# Fitting a minibinder to an aromatic ring hydroxylating enzyme

The starting design is a 90-residue minibinder that lays its first and fourth helices against a loop-rich surface of an aromatic ring hydroxylating enzyme from Verrucomicrobiota. Nothing here is measured in a lab: structures and outcomes alike are computed predictions.

Target: MGPTKEDVYSALRTCQDPEIPVNIVDLGLVYSVDLAPSAEGAVASVKMTLTSTGCPMSNAIAGEVHKKLLQVPGIRQASVEIVWEPQWRPEMITEEGRRNLNLV

Starting binder: SERLRRIVRKARTLLNIMREFIRNYVRRTGIFDEEIRRALRRIEELKRITNPGIQEAVRRFLDGLEEMFRRRGVTRMWKFFVLMFDYLFQ

Backbone model:
Amino acid sequence: MGPTKEDVYSALRTCQDPEIPVNIVDLGLVYSVDLAPSAEGAVASVKMTLTSTGCPMSNAIAGEVHKKLLQVPGIRQASVEIVWEPQWRPEMITEEGRRNLNLV
Amino acid sequence: SERLRRIVRKARTLLNIMREFIRNYVRRTGIFDEEIRRALRRIEELKRITNPGIQEAVRRFLDGLEEMFRRRGVTRMWKFFVLMFDYLFQ
């Protein structure tokens, strides 16, 4: 039984935007998750953004996310790409994020 | 009314995010001067407002906070705060 996308999202919820201390999933910062088998185990690929373009902490948060992904049992490789397009907007906050922020 | 409760709840959420932003600034820089302390106290004062005026009061506070942090070289987050305010109070 290999890892699932939900296992990946659970790991991602332990990571916060470096400027706004809310987890990156709730804020809608995770644009895509790809989880693929390989000869040596599962490969996770995450594309995400940050709430502030040009954030000097972008490499640090990418490193943190990479480390957390590798802690998921069954993930052998992880890649994390910080992208700036499309630019983050508040409408991207997830339904769960809105509940956790008491916006509903 | 239900509309008023939503306005107050949204205002308090934004104030809490502003408070955590300020706390992160203090943690990163070690700067905890009287101006920063006053801003944190003002946040708690604003959270006690229970009428629709809280929306305008929060906007004025945000504008003041932007000016304070611009003087400190911190400008990159004000688009976020403005977008959030507009999103919450449409």
């Amino acid at each position: 039984m290999g890892p699932t996308k939900e296992d990946v999202y659970s790991a991602l919820r332990t990571c916060q935007d470096p400027e706004i201390p809310v987890n990156i999933v709730d804020l809608g910062l995770v644009y895509s998750v790809d989880l693929a088998p390989s000869a040596e185990g599962a490969v996770a690929s995450v594309k995400m953004t940050l709430t502030s373009t040009g954030c000097p902490m972008s490499n640090a948060i990418a490193g943190e996310v990479h480390k957390k992904l590798l802690q998921v049992p069954g993930i052998r490789q992880a890649s994390v790409e910080i992208v700036w397009e499309p630019q983050w907007r508040p409408e991207m906050i997830t339904e769960e994020g809105r509940r956790n922020l008491n916006l509903v | 009314s239900e509309r008023l409760r939503r306005i107050v709840r949204k205002a308090r959420t934004l104030l809490n995010i502003m408070r955590e932003f300020i706390r992160n600034y203090v943690r990163r820089t070690g700067i905890f001067d009287e101006e920063i302390r006053r801003a944190l106290r003002r946040i708690e004062e604003l959270k006690r407002i229970t009428n629709p005026g809280i929306q305008e009061a929060v906007r004025r506070f945000l504008d003041g906070l932007e000016e304070m942090f611009r003087r400190r070289g911190v400008t990159r987050m004000w688009k976020f705060f403005v977008l959030m305010f507009d999103y919450l109070f449409q």

On binder helix 4, Arg76 forms a salt bridge with target Glu19, while Phe80, Met84 and Tyr87 cover a largely nonpolar strip running from target Ile20 through Trp88 to Pro90. Helix 1 reaches target Pro21 and the stretch from Leu101 to Leu103. Each candidate is built on the current lead, initially this design.

## The nonpolar face of helix 4

Y87L replaces a tyrosine resting on target Pro90 and Glu91. The predicted interaction suffers badly. No reliable binding pose emerges, perhaps because leucine cannot cover the proline as a flat ring does.

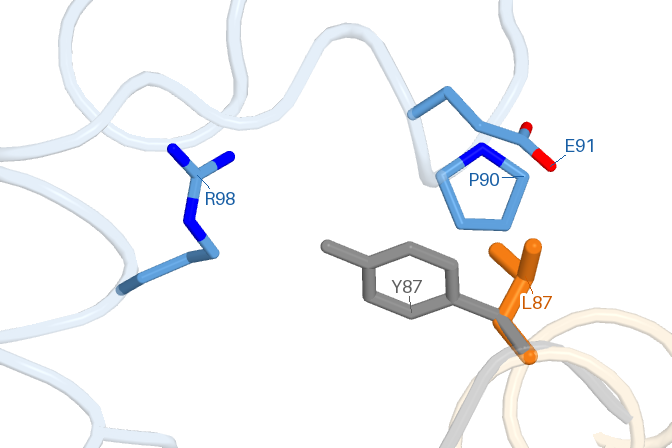
Y87L near target Pro90 and Glu91, with the old side chain gray, the new one orange and target residues blue. Each close-up shows one of several predicted models, with close polar atoms joined by dashes; the description keeps to bonds found in a majority of the models.

M84D changes a methionine touching target Pro90 and Ile93. The computed verdict is a large loss. The binder has no convincing placement, and the cost of burying a charge among nonpolar groups is a likely cause.

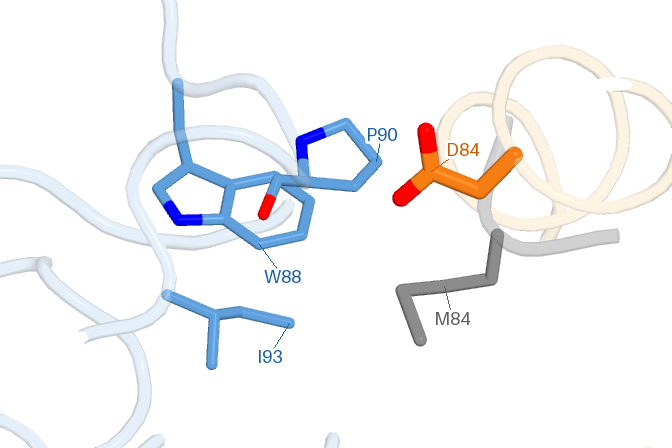
M84D overlaid on the earlier pose, with target Trp88, Pro90 and Ile93.

F80M removes the ring lying against target Ile20, Thr51 and Trp88. As modeled, it appears to impair binding severely. The pose becomes uncertain, suggesting that a flexible chain fills this space less well than a broad ring.

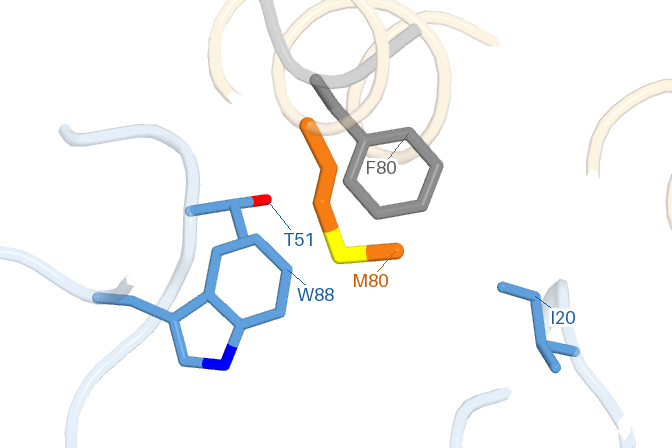
F80M among target Ile20, Thr51 and Trp88.

## Around the target's Asp17 to Val22 loop

R28Y alters a helix 1 arginine that only grazes target Pro18. Predicted affinity rises greatly, and this candidate becomes the current lead. Tyr28 makes no lasting target contact, but the binder shifts, bringing its Phe21 onto target Pro21, Val22 and Leu101. Binder Thr13 leaves target Leu101, and binder Leu83 leaves target Pro90. The new seating may account for the gain, though the contacts do not explain why tyrosine prompts it.

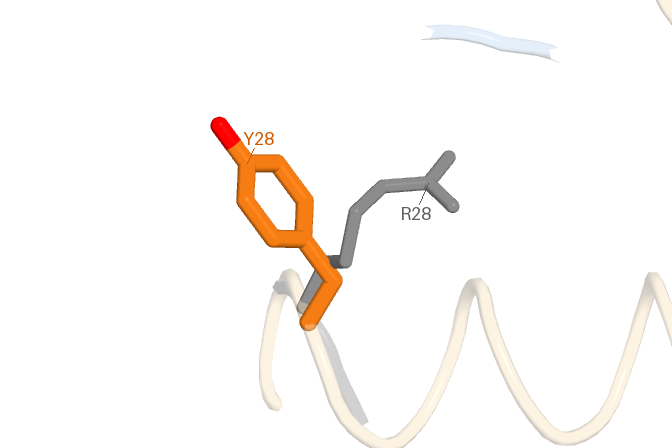
R28Y, with the old binder laid onto the new pose and no target residue close enough to draw.

T75K/R76K changes two neighbors. Binder Thr75 has a backbone hydrogen bond to target Glu19, while Arg76 pairs with target Asp17 and Glu19, hydrogen bonds to Thr51 and Ser52, and touches Cys55. The modeled interaction suffers greatly, leaving no trustworthy pose. Lysine probably cannot reproduce arginine's spread of hydrogen bonds, but either substitution could be responsible.

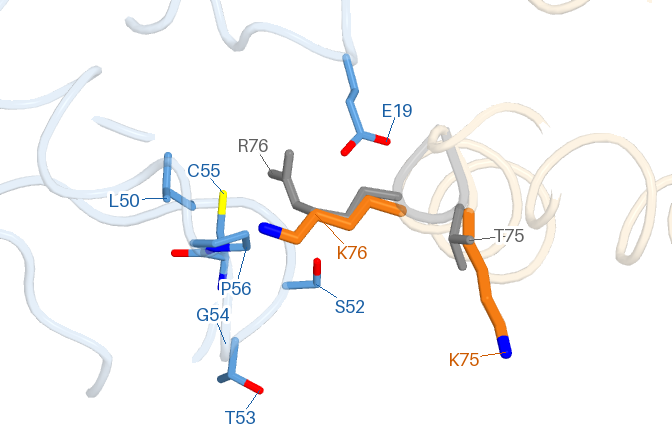
T75K/R76K overlaid on the earlier pose, near target Glu19, Ser52 and Cys55.

F21I replaces the binder ring now touching target Ile20, Pro21, Val22 and Leu101. The prediction comes back as a large loss. Isoleucine reaches only target Pro21, so it seems too short to span the patch.

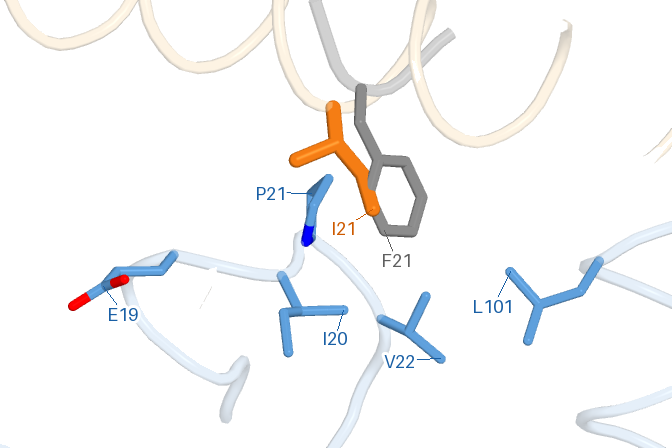
F21I with target Ile20, Pro21, Val22 and Leu101.

## Beside target Trp88 and Pro90

L83F/Q90F swaps binder Leu83, which sits on target Trp88, and the terminal Gln90, which brushes target Glu91. The pair appears to impair modeled binding severely. No dependable pose remains. Crowding at position 83 is plausible, although its effect is not isolated.

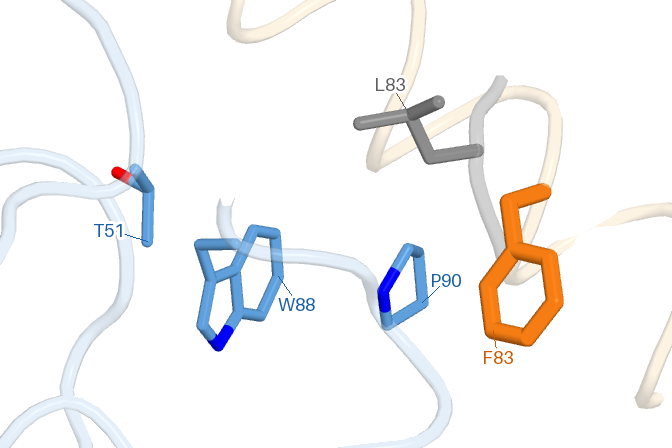
L83F beside target Thr51, Trp88 and Pro90.

M84I changes the methionine lying against target Pro90, Ile93 and Leu103. Expected affinity falls far below the current lead's, and the placement is uncertain. Since aspartate also fares poorly, the site may need methionine's unbranched reach as well as its nonpolar character.

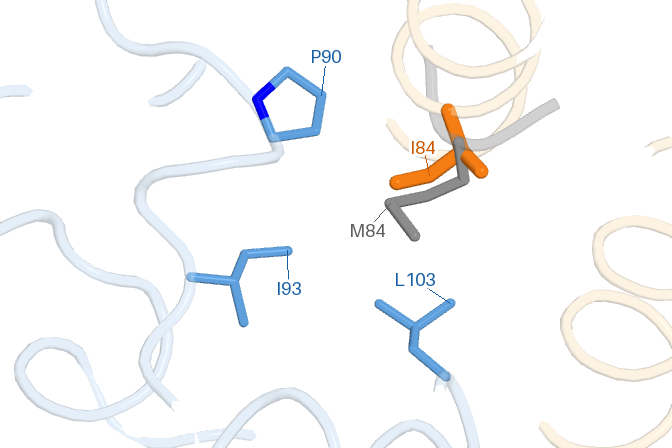
M84I among target Pro90, Ile93 and Leu103.

N24H/L83K replaces binder Asn24, on target Pro21, and Leu83, on target Trp88. The predicted interaction benefits, and both substitutions join R28Y in the current lead. His24 keeps the proline contact. Lys83 still lies on target Trp88 and adds a hydrogen bond to the Thr51 backbone, while binder Arg76 loses its bond to that threonine. Lysine's nonpolar stem and charged tip may suit this spot, but neither substitution can take sole credit.

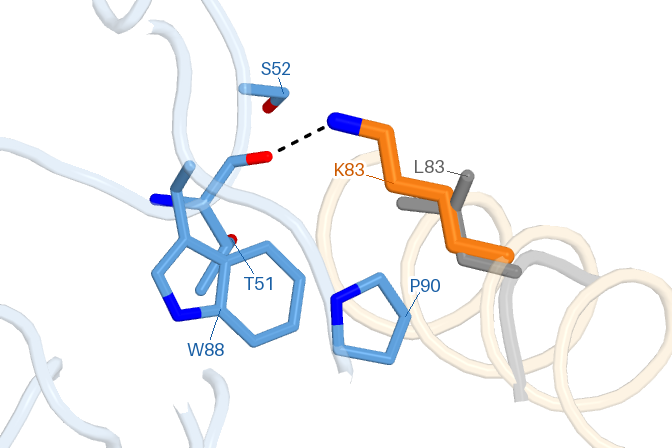
L83K with target Thr51, Trp88 and Pro90.

H24W/M84I alters the histidine on target Pro21 and the methionine on target Pro90, Ile93 and Leu103. The computed verdict is a heavy loss, without a credible pose. M84I alone is damaging in the previous lead, so this says little about tryptophan.

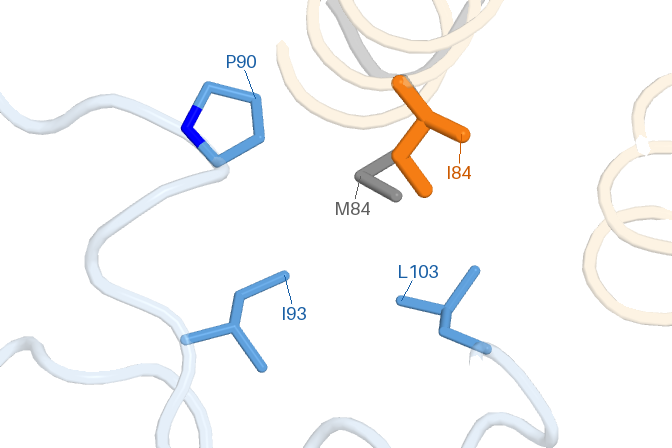
M84I overlaid on the earlier pose, with target Pro90, Ile93 and Leu103.

## Over target Glu19 and Ile20

M77H replaces a methionine that leans on target Glu19 and shares a backbone hydrogen bond with it. In the model, binding appears greatly weakened. His77 still touches the glutamate but loses the bond. The binder also shifts: its Thr13 returns to target Leu101, while its Phe21 leaves target Ile20, Pro21 and Val22. That lost packing probably outweighs the recovered contacts.

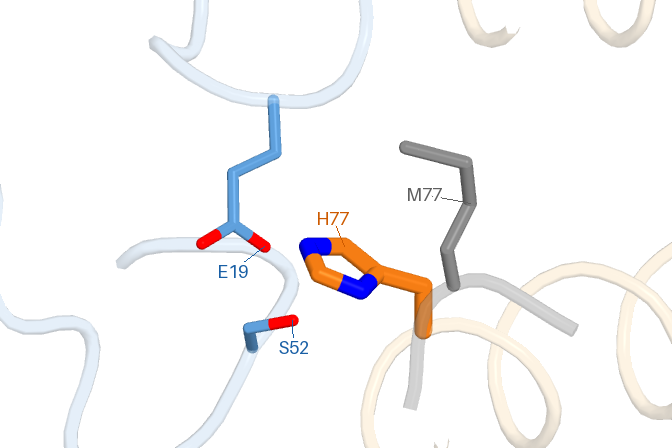
M77H near target Glu19 and Ser52, with the old binder laid onto the new pose.

F80M comes up again, with the ring now touching target Ile20, Leu27 and Trp88. Predicted affinity drops far below the current lead's. The pose is again unresolved, so the ring seems important in both seatings.

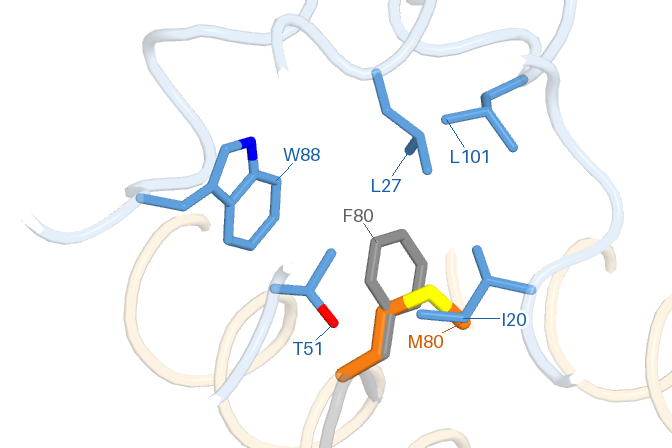
F80M overlaid on the earlier pose, with target Ile20, Leu27 and Trp88.

M77R puts a positive charge in place of the methionine against target Glu19. The modeled interaction suffers badly. Arg77 gains a salt bridge to that glutamate and a hydrogen bond to target Thr51, but the backbone bond goes, and binder Phe21 again slides off target Ile20, Pro21 and Val22. As with histidine, disturbed seating apparently costs more than the new contacts repay.

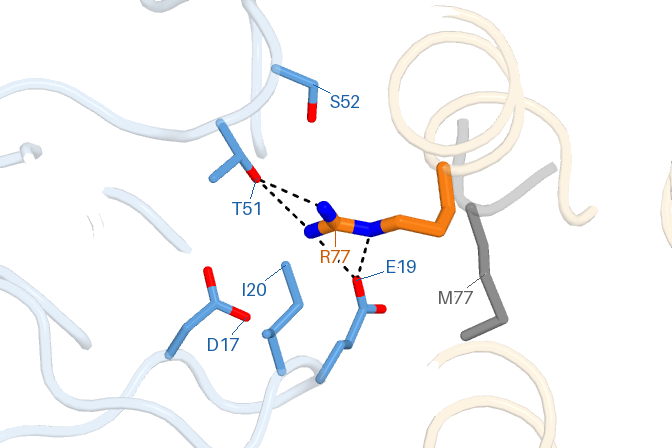
M77R near target Glu19 and Thr51, with the old binder laid onto the new pose.

## Across both binder helices

F21M/M84F changes the ring spanning target Ile20, Pro21, Val22 and Leu101, plus the methionine on target Pro90, Ile93 and Leu103. The predicted result is a large loss. No clear pose survives, suggesting that shape matters at one or both sites even when the side chains stay nonpolar.

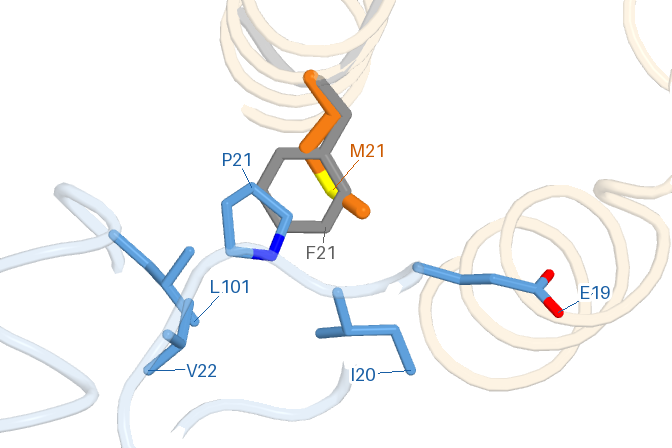
F21M overlaid on the earlier pose, with target Ile20, Pro21, Val22 and Leu101.

I17Q/F21M removes that same ring along with binder Ile17, which touches target Leu101. Together they appear to impair modeled binding sharply. Gln17 keeps its contact and adds a hydrogen bond to the leucine's backbone, but Met21 reaches only target Ile20. The shrunken coverage echoes F21I and may explain the loss, though glutamine could contribute.

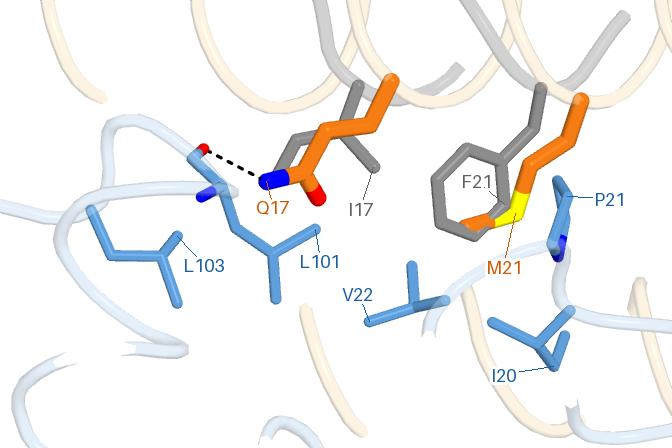
I17Q/F21M with target Ile20, Pro21, Val22 and Leu101.

R76S shortens the arginine that bridges target Asp17 and Glu19 and touches Cys55. The binder is expected to lose much of the current lead's affinity. It cannot be placed reliably, probably because serine has neither the charge nor the length to engage both acids.

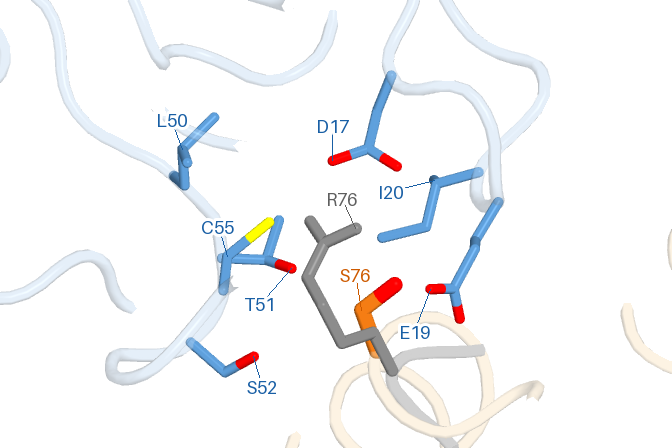
R76S overlaid on the earlier pose, with target Asp17, Glu19 and Cys55.

## Along the rim

H24M/T75H replaces the histidine on target Pro21 and a threonine that now only skims target Glu19. The predicted interaction suffers greatly. There is no settled pose, and these light contacts do not explain so large an effect.

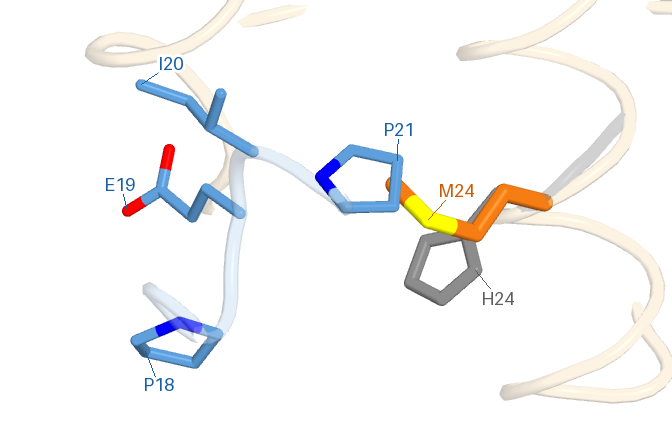
H24M overlaid on the earlier pose, near target Pro18, Glu19 and Pro21.

K83W changes the lysine that lies on target Trp88 and bonds to the Thr51 backbone. The computed verdict is a large loss. Trp83 sits on target Pro90 and Leu103 instead, and as the pose shifts, binder Ile17 leaves target Leu101 and binder Phe21 leaves target Val22. The bulky ring may force this move, which would also fit the L83F/Q90F result.

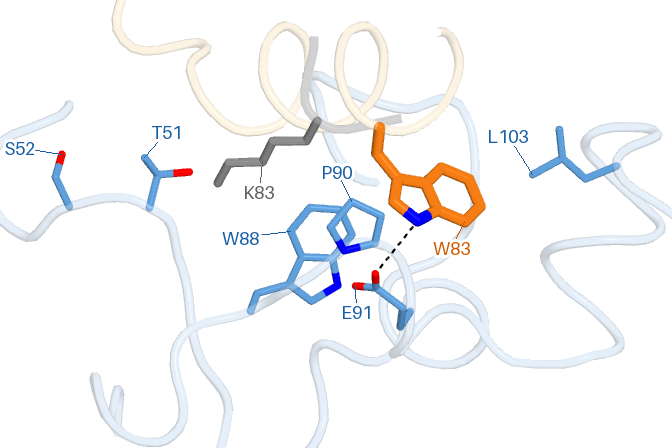
K83W among target Thr51, Trp88, Pro90 and Leu103.

E20R reverses the charge of binder Glu20, which has no persistent target contact in the current lead. As modeled, it appears to enhance binding, and it is kept. Arg20 hydrogen bonds to the backbones of target Pro21 and Asn100 and to the Asn100 side chain. Binder His24 gains a bond to the target Pro18 backbone, while binder Thr13 leaves target Leu103. Arginine likely helps by donating hydrogen bonds to carbonyl oxygens, which a carboxylate cannot do.

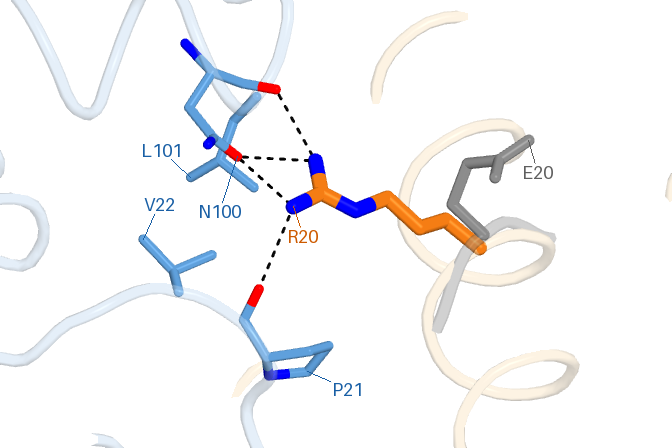
E20R with target Pro21, Val22, Asn100 and Leu101.

## The whole interface

The best design overall carries E20R/N24H/R28Y/L83K. It has a confidently modeled interface and is predicted to bind far better than the start.

Final binder: SERLRRIVRKARTLLNIMRRFIRHYVRYTGIFDEEIRRALRRIEELKRITNPGIQEAVRRFLDGLEEMFRRRGVTRMWKFFVKMFDYLFQ

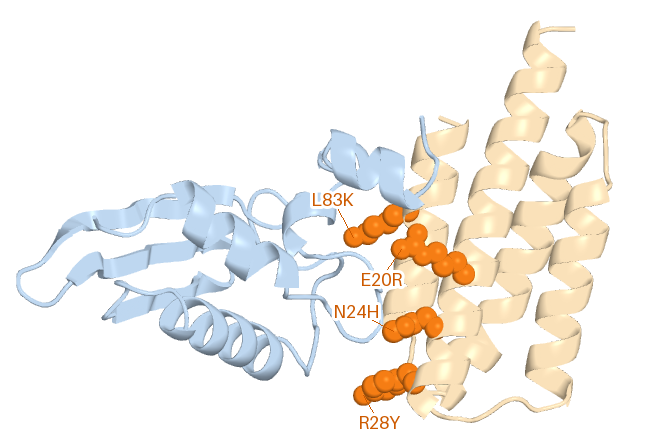
The final complex, with the target pale blue, the binder pale orange and side chains that differ from the start as orange spheres.

The predictions favor aromatic rings at three binder positions: Phe21 across target Ile20, Pro21, Val22 and Leu101, Phe80 against target Ile20 and Trp88, and Tyr87 on target Pro90. They also favor flexible Met84 beside target Ile93, Arg76 at the target's acidic Asp17 and Glu19, and Met77 alongside it. Binder Tyr28 seems to help indirectly, through the seating.

At the rim, the favored binder residues are hydrogen bond donors that reach the target backbone: Arg20, and His24 with Lys83 as a pair. The predictions argue against trading the aromatic anchors for aliphatic chains, shortening Arg76, putting bulky rings at 83, or putting an acidic or beta-branched residue at 84. They also disfavor gaining a polar contact at the price of pulling binder Phe21 off its patch.